# Reshaping a minibinder against a DUF4625 domain

The target is a DUF4625 domain-containing protein from Bacteroidota, possibly a single domain of it. The site spans several strands and their neighbouring loops.

Target sequence: MKKLTTFVAIVMSVLLFASCDKDEGKLPNIAFKTGATYISSDVTLSKDTTVLIGINASKSEDKDVLKTFDGSRSYDGAAAASFTSETLSGSNGDSYSKDVSITTRSQAGTENYTFTVVNKDGLKNTVSLTVTVN

Starting binder, 71 residues: SPESEDPPPEQTEEFEQRMRELVAELEAKYGAPPEDSDQSPEARARRAEFRQRLQEAFTQLHREVIAELQQ

Predicted starting complex, target first:
């Protein structure tokens, strides 16, 4: 009786942890827009060149609307810094389209661009690309 | 340079709208670039040419916006 009661309590605790793990929802969707208008993968550009990066994002489950969008960049492997962000509401929480301009520095090296969406459950997804500047 | 290197001019709705207008102007002038599904050498060359023209136009627009702010 005592050992059976203790075993049941331990099993119930494990089941609660397993339920928490199963509460992980699907990550939100994010992708680069393609086509000649945008850069959408790693690329080499000249210094002082302005290009367009397009982002499409959407919720992956009806109730898990998008809440934030962030664009960050890192120069030459240094710490990334946010250069654009937006709080998403209304229809943008369901489906979000954003065109982001970037201009390469007057300095050769790398520029790593990372874009992140977060849904209301705190789940996030990212896409990134690297610009090599000659 | 100071923290003012934040790119607010590049992130304004007005600047983004002007960039989209440049895309439309280049498409009107040179024709829409071939779709990405067309991987022929000719389609790739046309897309590359369009990208180069677009980069030149975008870069010039950026210079103009920066010059206006430095007046």
């Amino acid at each position: 009786m005592k050992k059976l009661t203790t075993f049941v309590a331990i099993v119930m605790s494990v089941l609660l942890f397993a339920s928490c793990d199963k509460d992980e929802g699907k990550l939100p969707n994010i992708a680069f827009k393609t086509g000649a208008t945008y850069i959408s993968s790693d690329v080499t550009l000249s210094k002082d060149t302005t290009v367009l990066i397009g982002i499409n994002a959407s919720k992956s489950e009806d109730k898990d609307v998008l809440k934030t969008f962030d664009g960050s960049r890192s120069y030459d492997g240094a710490a990334a810094a946010s250069f654009t962000s937006e709080t998403l509401s209304g229809s943008n929480g369901d489906s979000y389209s954003k065109d982001v301009s970037i201009t390469t520095r007057s300095q050769a090296g790398t520029e790593n661009y990372t874009f992140t969406v977060v849904n209301k459950d705190g789940l996030k997804n990212t896409v990134s690309l690297t610009v090599t500047v000659n | 340079s100071p923290e003012s290197e934040d790119p607010p001019p590049e992130q304004t709705e007005e600047f983004e709208q002007r960039m989209r207008e440049l895309v439309a102007e280049l498409e009107a002038k040179y024709g829409a670039p071939p779709e990405d599904s067309d991987q022929s050498p000719e389609a790739r060359a046309r897309r590359a040419e369009f990208r180069q023209r677009l980069q030149e136009a975008f870069t010039q627009l950026h210079r103009e916006v920066i010059a206006e702010l430095q007046q």

All structures and binding outcomes here are computed predictions, not assay results.

The binder's first helix lays Phe15 and Met19 against target Ser101. From the second, Phe58 rests on target Thr50, Val51 and Leu52, flanked by binder Gln55, Thr59 and His62. Each variant is made from the incumbent, the best design so far.

## 1. Positions 10, 20 and 54

Carrying aspartate in place of Glu10, glutamine in place of Arg20 and proline in place of Leu54, the binder is predicted to bind far worse than the starting design. No reliable pose emerges. Leu54 had rested on target Thr37, and proline plausibly disrupts the second helix, though the other swaps may contribute.

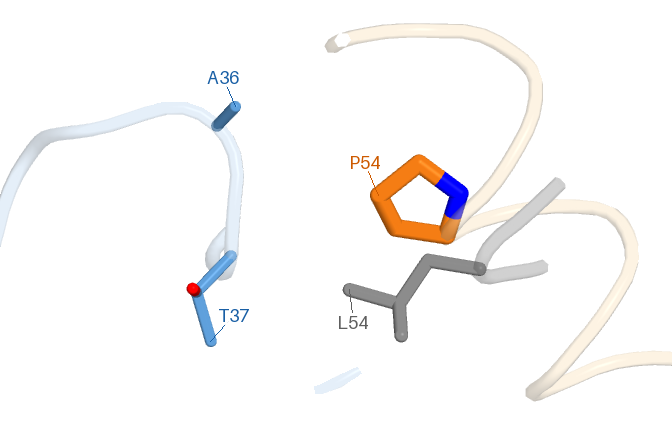
Proline in place of Leu54, overlaid on the earlier pose, with the old side chain gray, the new orange, and target Ala36 and Thr37 blue. The close-ups each come from a single predicted structure, whose polar contacts are dashed; some don't hold up in repeat predictions, and the text doesn't count them.

## 2. Positions 36, 55 and 58

With threonine in place of Asp36, tyrosine in place of Gln55 and tryptophan in place of Phe58, predicted binding worsens sharply. The binder cannot be placed with confidence. Gln55 and Phe58 both lay against target Val51, where two enlarged side chains may not fit.

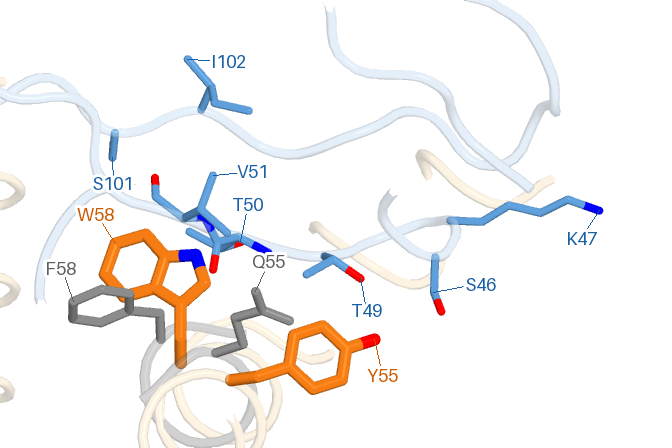
Tryptophan at 58 and tyrosine at 55, overlaid on the earlier pose beside target Thr49, Thr50 and Val51.

## 3. Positions 16, 36, 50 and 58

The binder bearing histidine in place of Glu16, glutamate in place of Asp36 and alanines in place of Phe50 and Phe58 is expected to stick far less well. Glu36 preserves the hydrogen bond to target Gly35's backbone. Ala58 reaches only target Thr50, so uncovering hydrophobic Val51 and Leu52 is a likely cost.

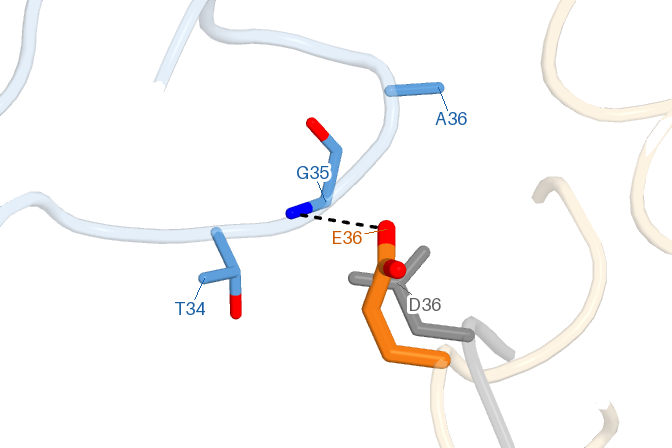
Glutamate in place of Asp36, with target Thr34, Gly35 and Ala36.

## 4. Positions 23, 58 and 59

With asparagine in place of Val23, serine in place of Phe58 and asparagine in place of Thr59, computed affinity falls steeply. There is no dependable pose. Two nonpolar contact residues turn polar, and Thr59's hydrogen bond to target Thr50's backbone may also suffer.

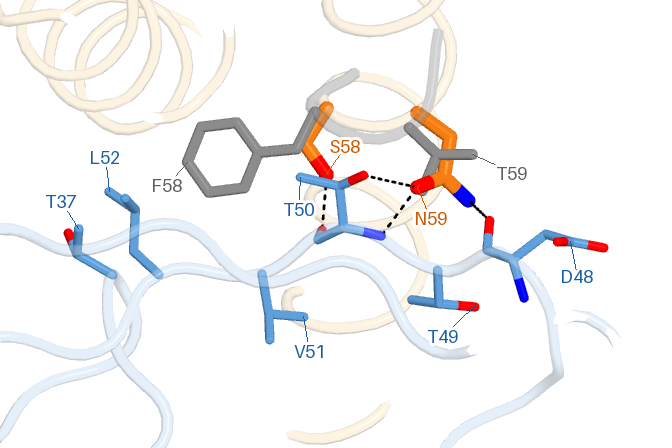
Serine at 58 and asparagine at 59, with target Thr50, Val51 and Leu52.

## 5. Positions 7, 15 and 16

Next come valine in place of Pro7, methionine in place of Phe15 and aspartate in place of Glu16; predicted binding deteriorates badly. Removing the ring that lay on target Ser101 could matter, but the pose is too uncertain to say.

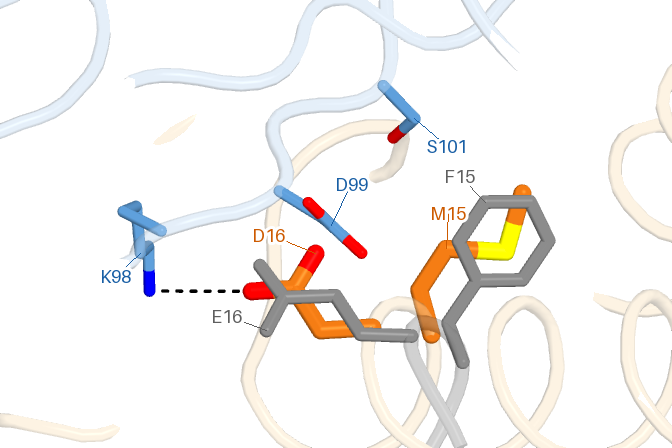
Aspartate at 16 and methionine at 15, with target Lys98, Asp99 and Ser101.

## 6. Position 5

The variant with lysine in place of Glu5 gains predicted affinity and becomes the incumbent. Glu5, in the N-terminal loop, had no lasting partner. Lysine forms a salt bridge with target Asp48, lies along Thr103 and Arg105, and hydrogen-bonds to Ser106. Binder Glu16 also settles against target Val100 and Ser101. Reversing the charge probably lets this loop dock beside an acid that glutamate would repel.

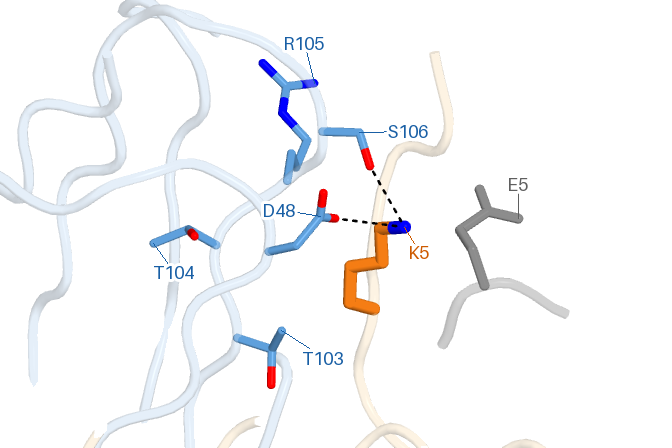
Lysine in place of Glu5, with the old binder overlaid on the new pose, near target Asp48, Thr103, Arg105 and Ser106.

## 7. Positions 5, 12 and 23

Carrying tyrosine in place of Lys5, valine in place of Thr12 and alanine in place of Val23, the binder is predicted to bind far worse. Uncharged tyrosine keeps none of lysine's contacts, and Ala23 only grazes target Thr37, where valine sat snugly. Either loss could contribute.

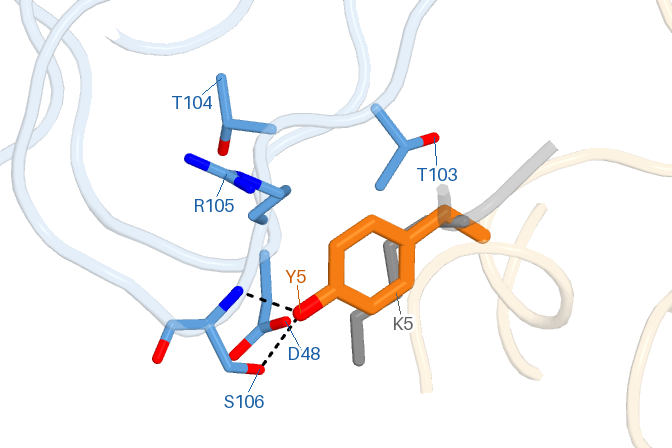
Tyrosine in place of Lys5, with target Asp48, Thr103 and Arg105.

## 8. Positions 1, 3 and 58

With threonines in place of Ser1 and Glu3 and aspartate in place of Phe58, modelled binding worsens greatly. Position 58 loses its hold and the binder shifts. A carboxylate, costly to strip of water, presumably suits target Val51 and Leu52 poorly.

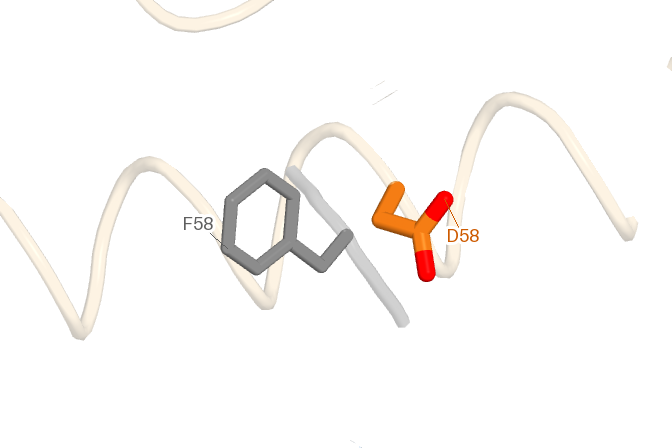
Aspartate in place of Phe58, with the old binder overlaid on the new pose and no target residue near enough to draw.

## 9. Positions 2, 20, 47 and 59

Bearing aspartate in place of Pro2, tyrosine in place of Arg20, methionine in place of Arg47 and glutamine in place of Thr59, the binder is expected to stick far less well. Arg20 had paired with target Asp99, and Thr59 with target Thr50's backbone. Glutamine may be too long for that backbone bond, but no trustworthy pose confirms it.

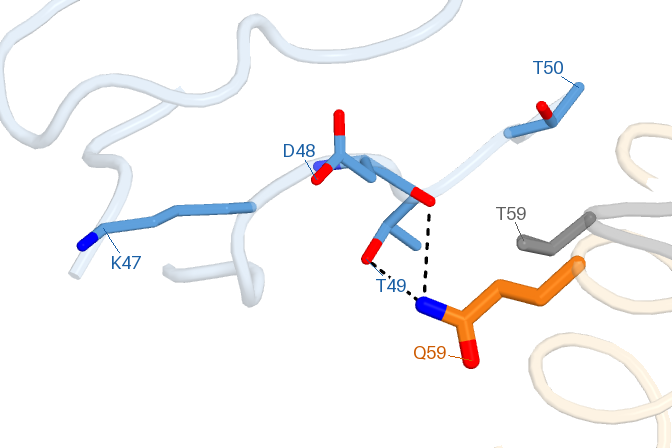
Glutamine in place of Thr59, with target Asp48, Thr49 and Thr50.

## 10. Position 22

With alanine in place of Leu22, computed affinity moves downward. Neither residue steadily touches the target, so contacts do not explain this. Leucine may support the binder's own fold.

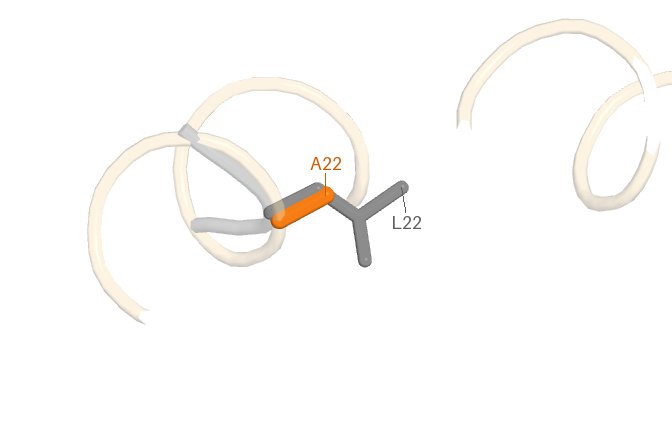
Alanine in place of Leu22, with no target residue near enough to draw.

## 11. Positions 3, 36, 54 and 58

Here we have glutamine in place of Glu3, glutamate in place of Asp36, phenylalanine in place of Leu54 and tyrosine in place of Phe58; predicted binding deteriorates sharply. Phe54 newly reaches target Leu52, and Tyr58 hydrogen-bonds to target Ser101. But the binder shifts, and Lys5 loses its salt bridge. The added bulk may buy local contacts at the expense of overall fit.

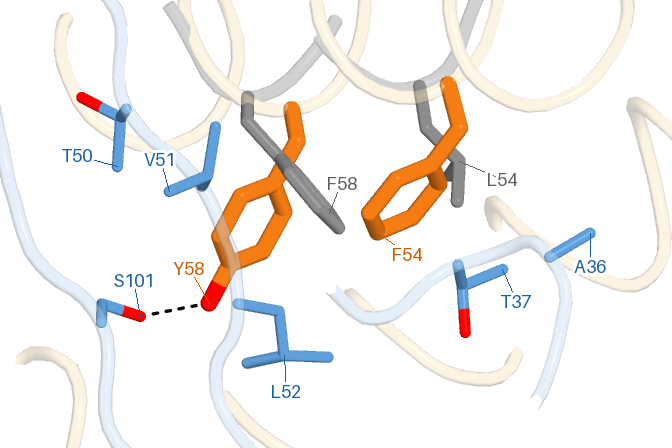
Tyrosine at 58 and phenylalanine at 54, with target Thr37, Leu52 and Ser101.

## 12. Positions 3, 6 and 51

The variant with proline in place of Glu3, serine in place of Asp6 and methionine in place of Arg51 loses predicted affinity. Asp6's salt bridge to target Arg73 disappears, as does Lys5's to target Asp48. Met51 still leans on target Ala36 but lacks arginine's hydrogen bond to Gly35. These polar losses probably add up.

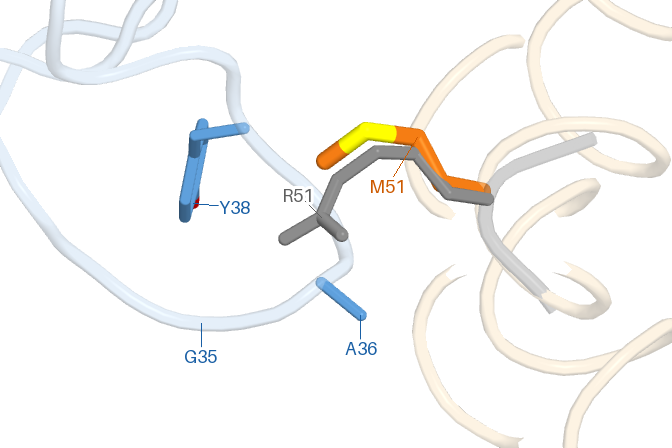
Methionine in place of Arg51, with target Gly35, Ala36 and Tyr38.

## 13. Positions 16, 20, 22 and 51

Carrying leucine in place of Glu16, tyrosine in place of Arg20, alanine in place of Leu22 and glutamine in place of Arg51, the binder is predicted to bind better, and all four swaps are kept.

Position 16 leaves target Val100 and Ser101 to lie against Asp99, where Tyr20 replaces arginine's salt bridge with a hydrogen bond. Removing a negative charge near that aspartate may help. Gln51 stays on target Ala36 without the bond to Gly35. The combination wins despite losing Lys5's salt bridge and including Ala22, which hurt alone; no single swap can be credited.

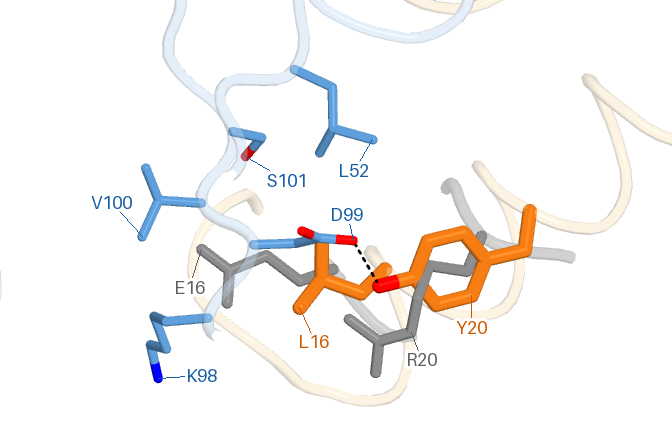
Leucine at 16 and tyrosine at 20, with target Asp99, Val100 and Ser101.

## 14. Positions 16, 36 and 58

With valine in place of Leu16, proline in place of Asp36 and tyrosine in place of Phe58, modelled binding worsens greatly. Shorter valine only brushes target Asp99, and proline gives up the hydrogen bond to target Gly35. Tyr58 keeps the ring contacts and bonds to target Thr37's backbone, so it may be either harmful or simply outweighed.

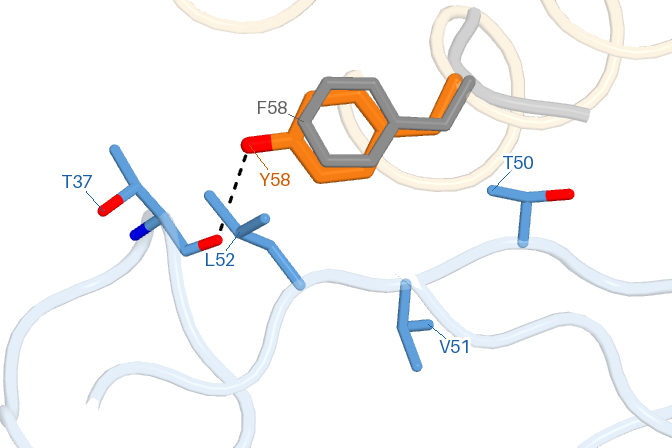
Tyrosine in place of Phe58, with target Thr37, Thr50, Val51 and Leu52.

## 15. Positions 10, 20, 55 and 58

Bearing alanine in place of Glu10, phenylalanine in place of Tyr20, histidine in place of Gln55 and isoleucine in place of Phe58, the binder is expected to stick far less well. No convincing pose results. Possible causes include removing the hydroxyl that bonded to target Asp99 and reshaping the side chains over target Val51.

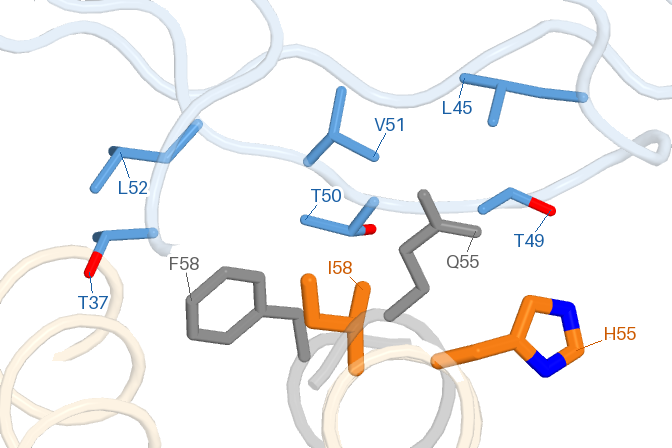
Histidine at 55 and isoleucine at 58, overlaid on the earlier pose beside target Thr50, Val51 and Leu52.

## 16. Positions 7, 36 and 54

With leucine in place of Pro7, glutamate in place of Asp36 and valine in place of Leu54, computed affinity moves upward, and the swaps are kept. Their own contacts do not explain it: position 7 remains unengaged, while Glu36 and Val54 now only skim target Gly35 and Thr37, respectively. Elsewhere, binder Glu3 pairs with target Arg105, and Lys5 regains target Asp48 and Thr103. Removing proline might free the loop to settle there.

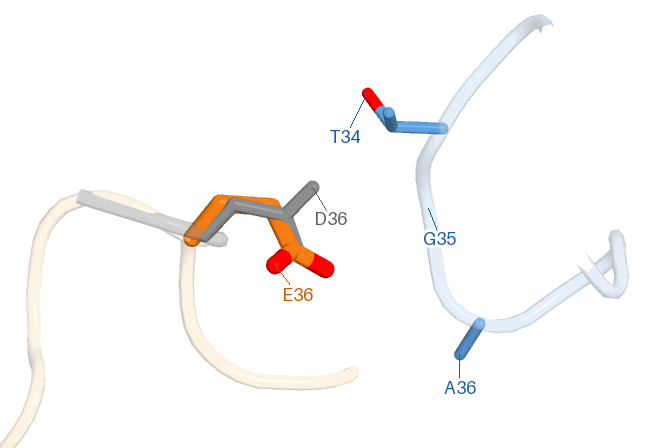
Glutamate in place of Asp36, with target Thr34, Gly35 and Ala36.

## What the target wants

Variant 16 is the overall best, predicted to bind far better than the start.

Final sequence: SPESKDLPPEQTEEFLQRMYEAVAELEAKYGAPPEESDQSPEARARRAEFQQRVQEAFTQLHREVIAELQQ

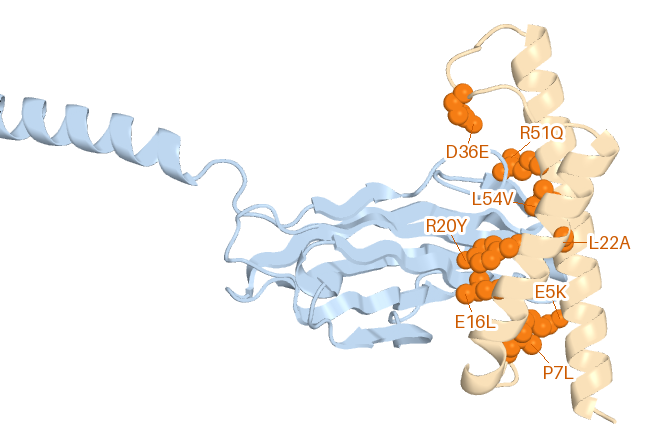
The final complex, with the target pale blue, the binder pale orange and side chains that differ from the start as orange spheres.

The predictions favor phenylalanine at binder position 58, over target Thr50 and Val51. Every variant replacing it fares far worse, although none changes it alone. Around it, they favor retaining Gln55 and His62 for packing, Thr59 for its bond to the target backbone, and hydrophobic Phe15 and Met19 against target Ser101.

In the N-terminal loop they favor complementary charges: Lys5 for target Asp48, the only gain traced to a single swap, with Glu3 for target Arg105 and Asp6 for target Arg73. Nonpolar Leu16 and hydrogen-bonding Tyr20 appear to suit target Asp99, and polar Gln51 reaches target Tyr38's backbone, though these are supported only in combination.

The predictions argue against proline within the second helix, extra bulk around position 58, small or charged residues at 58 itself, and stripping the loop of its paired charges.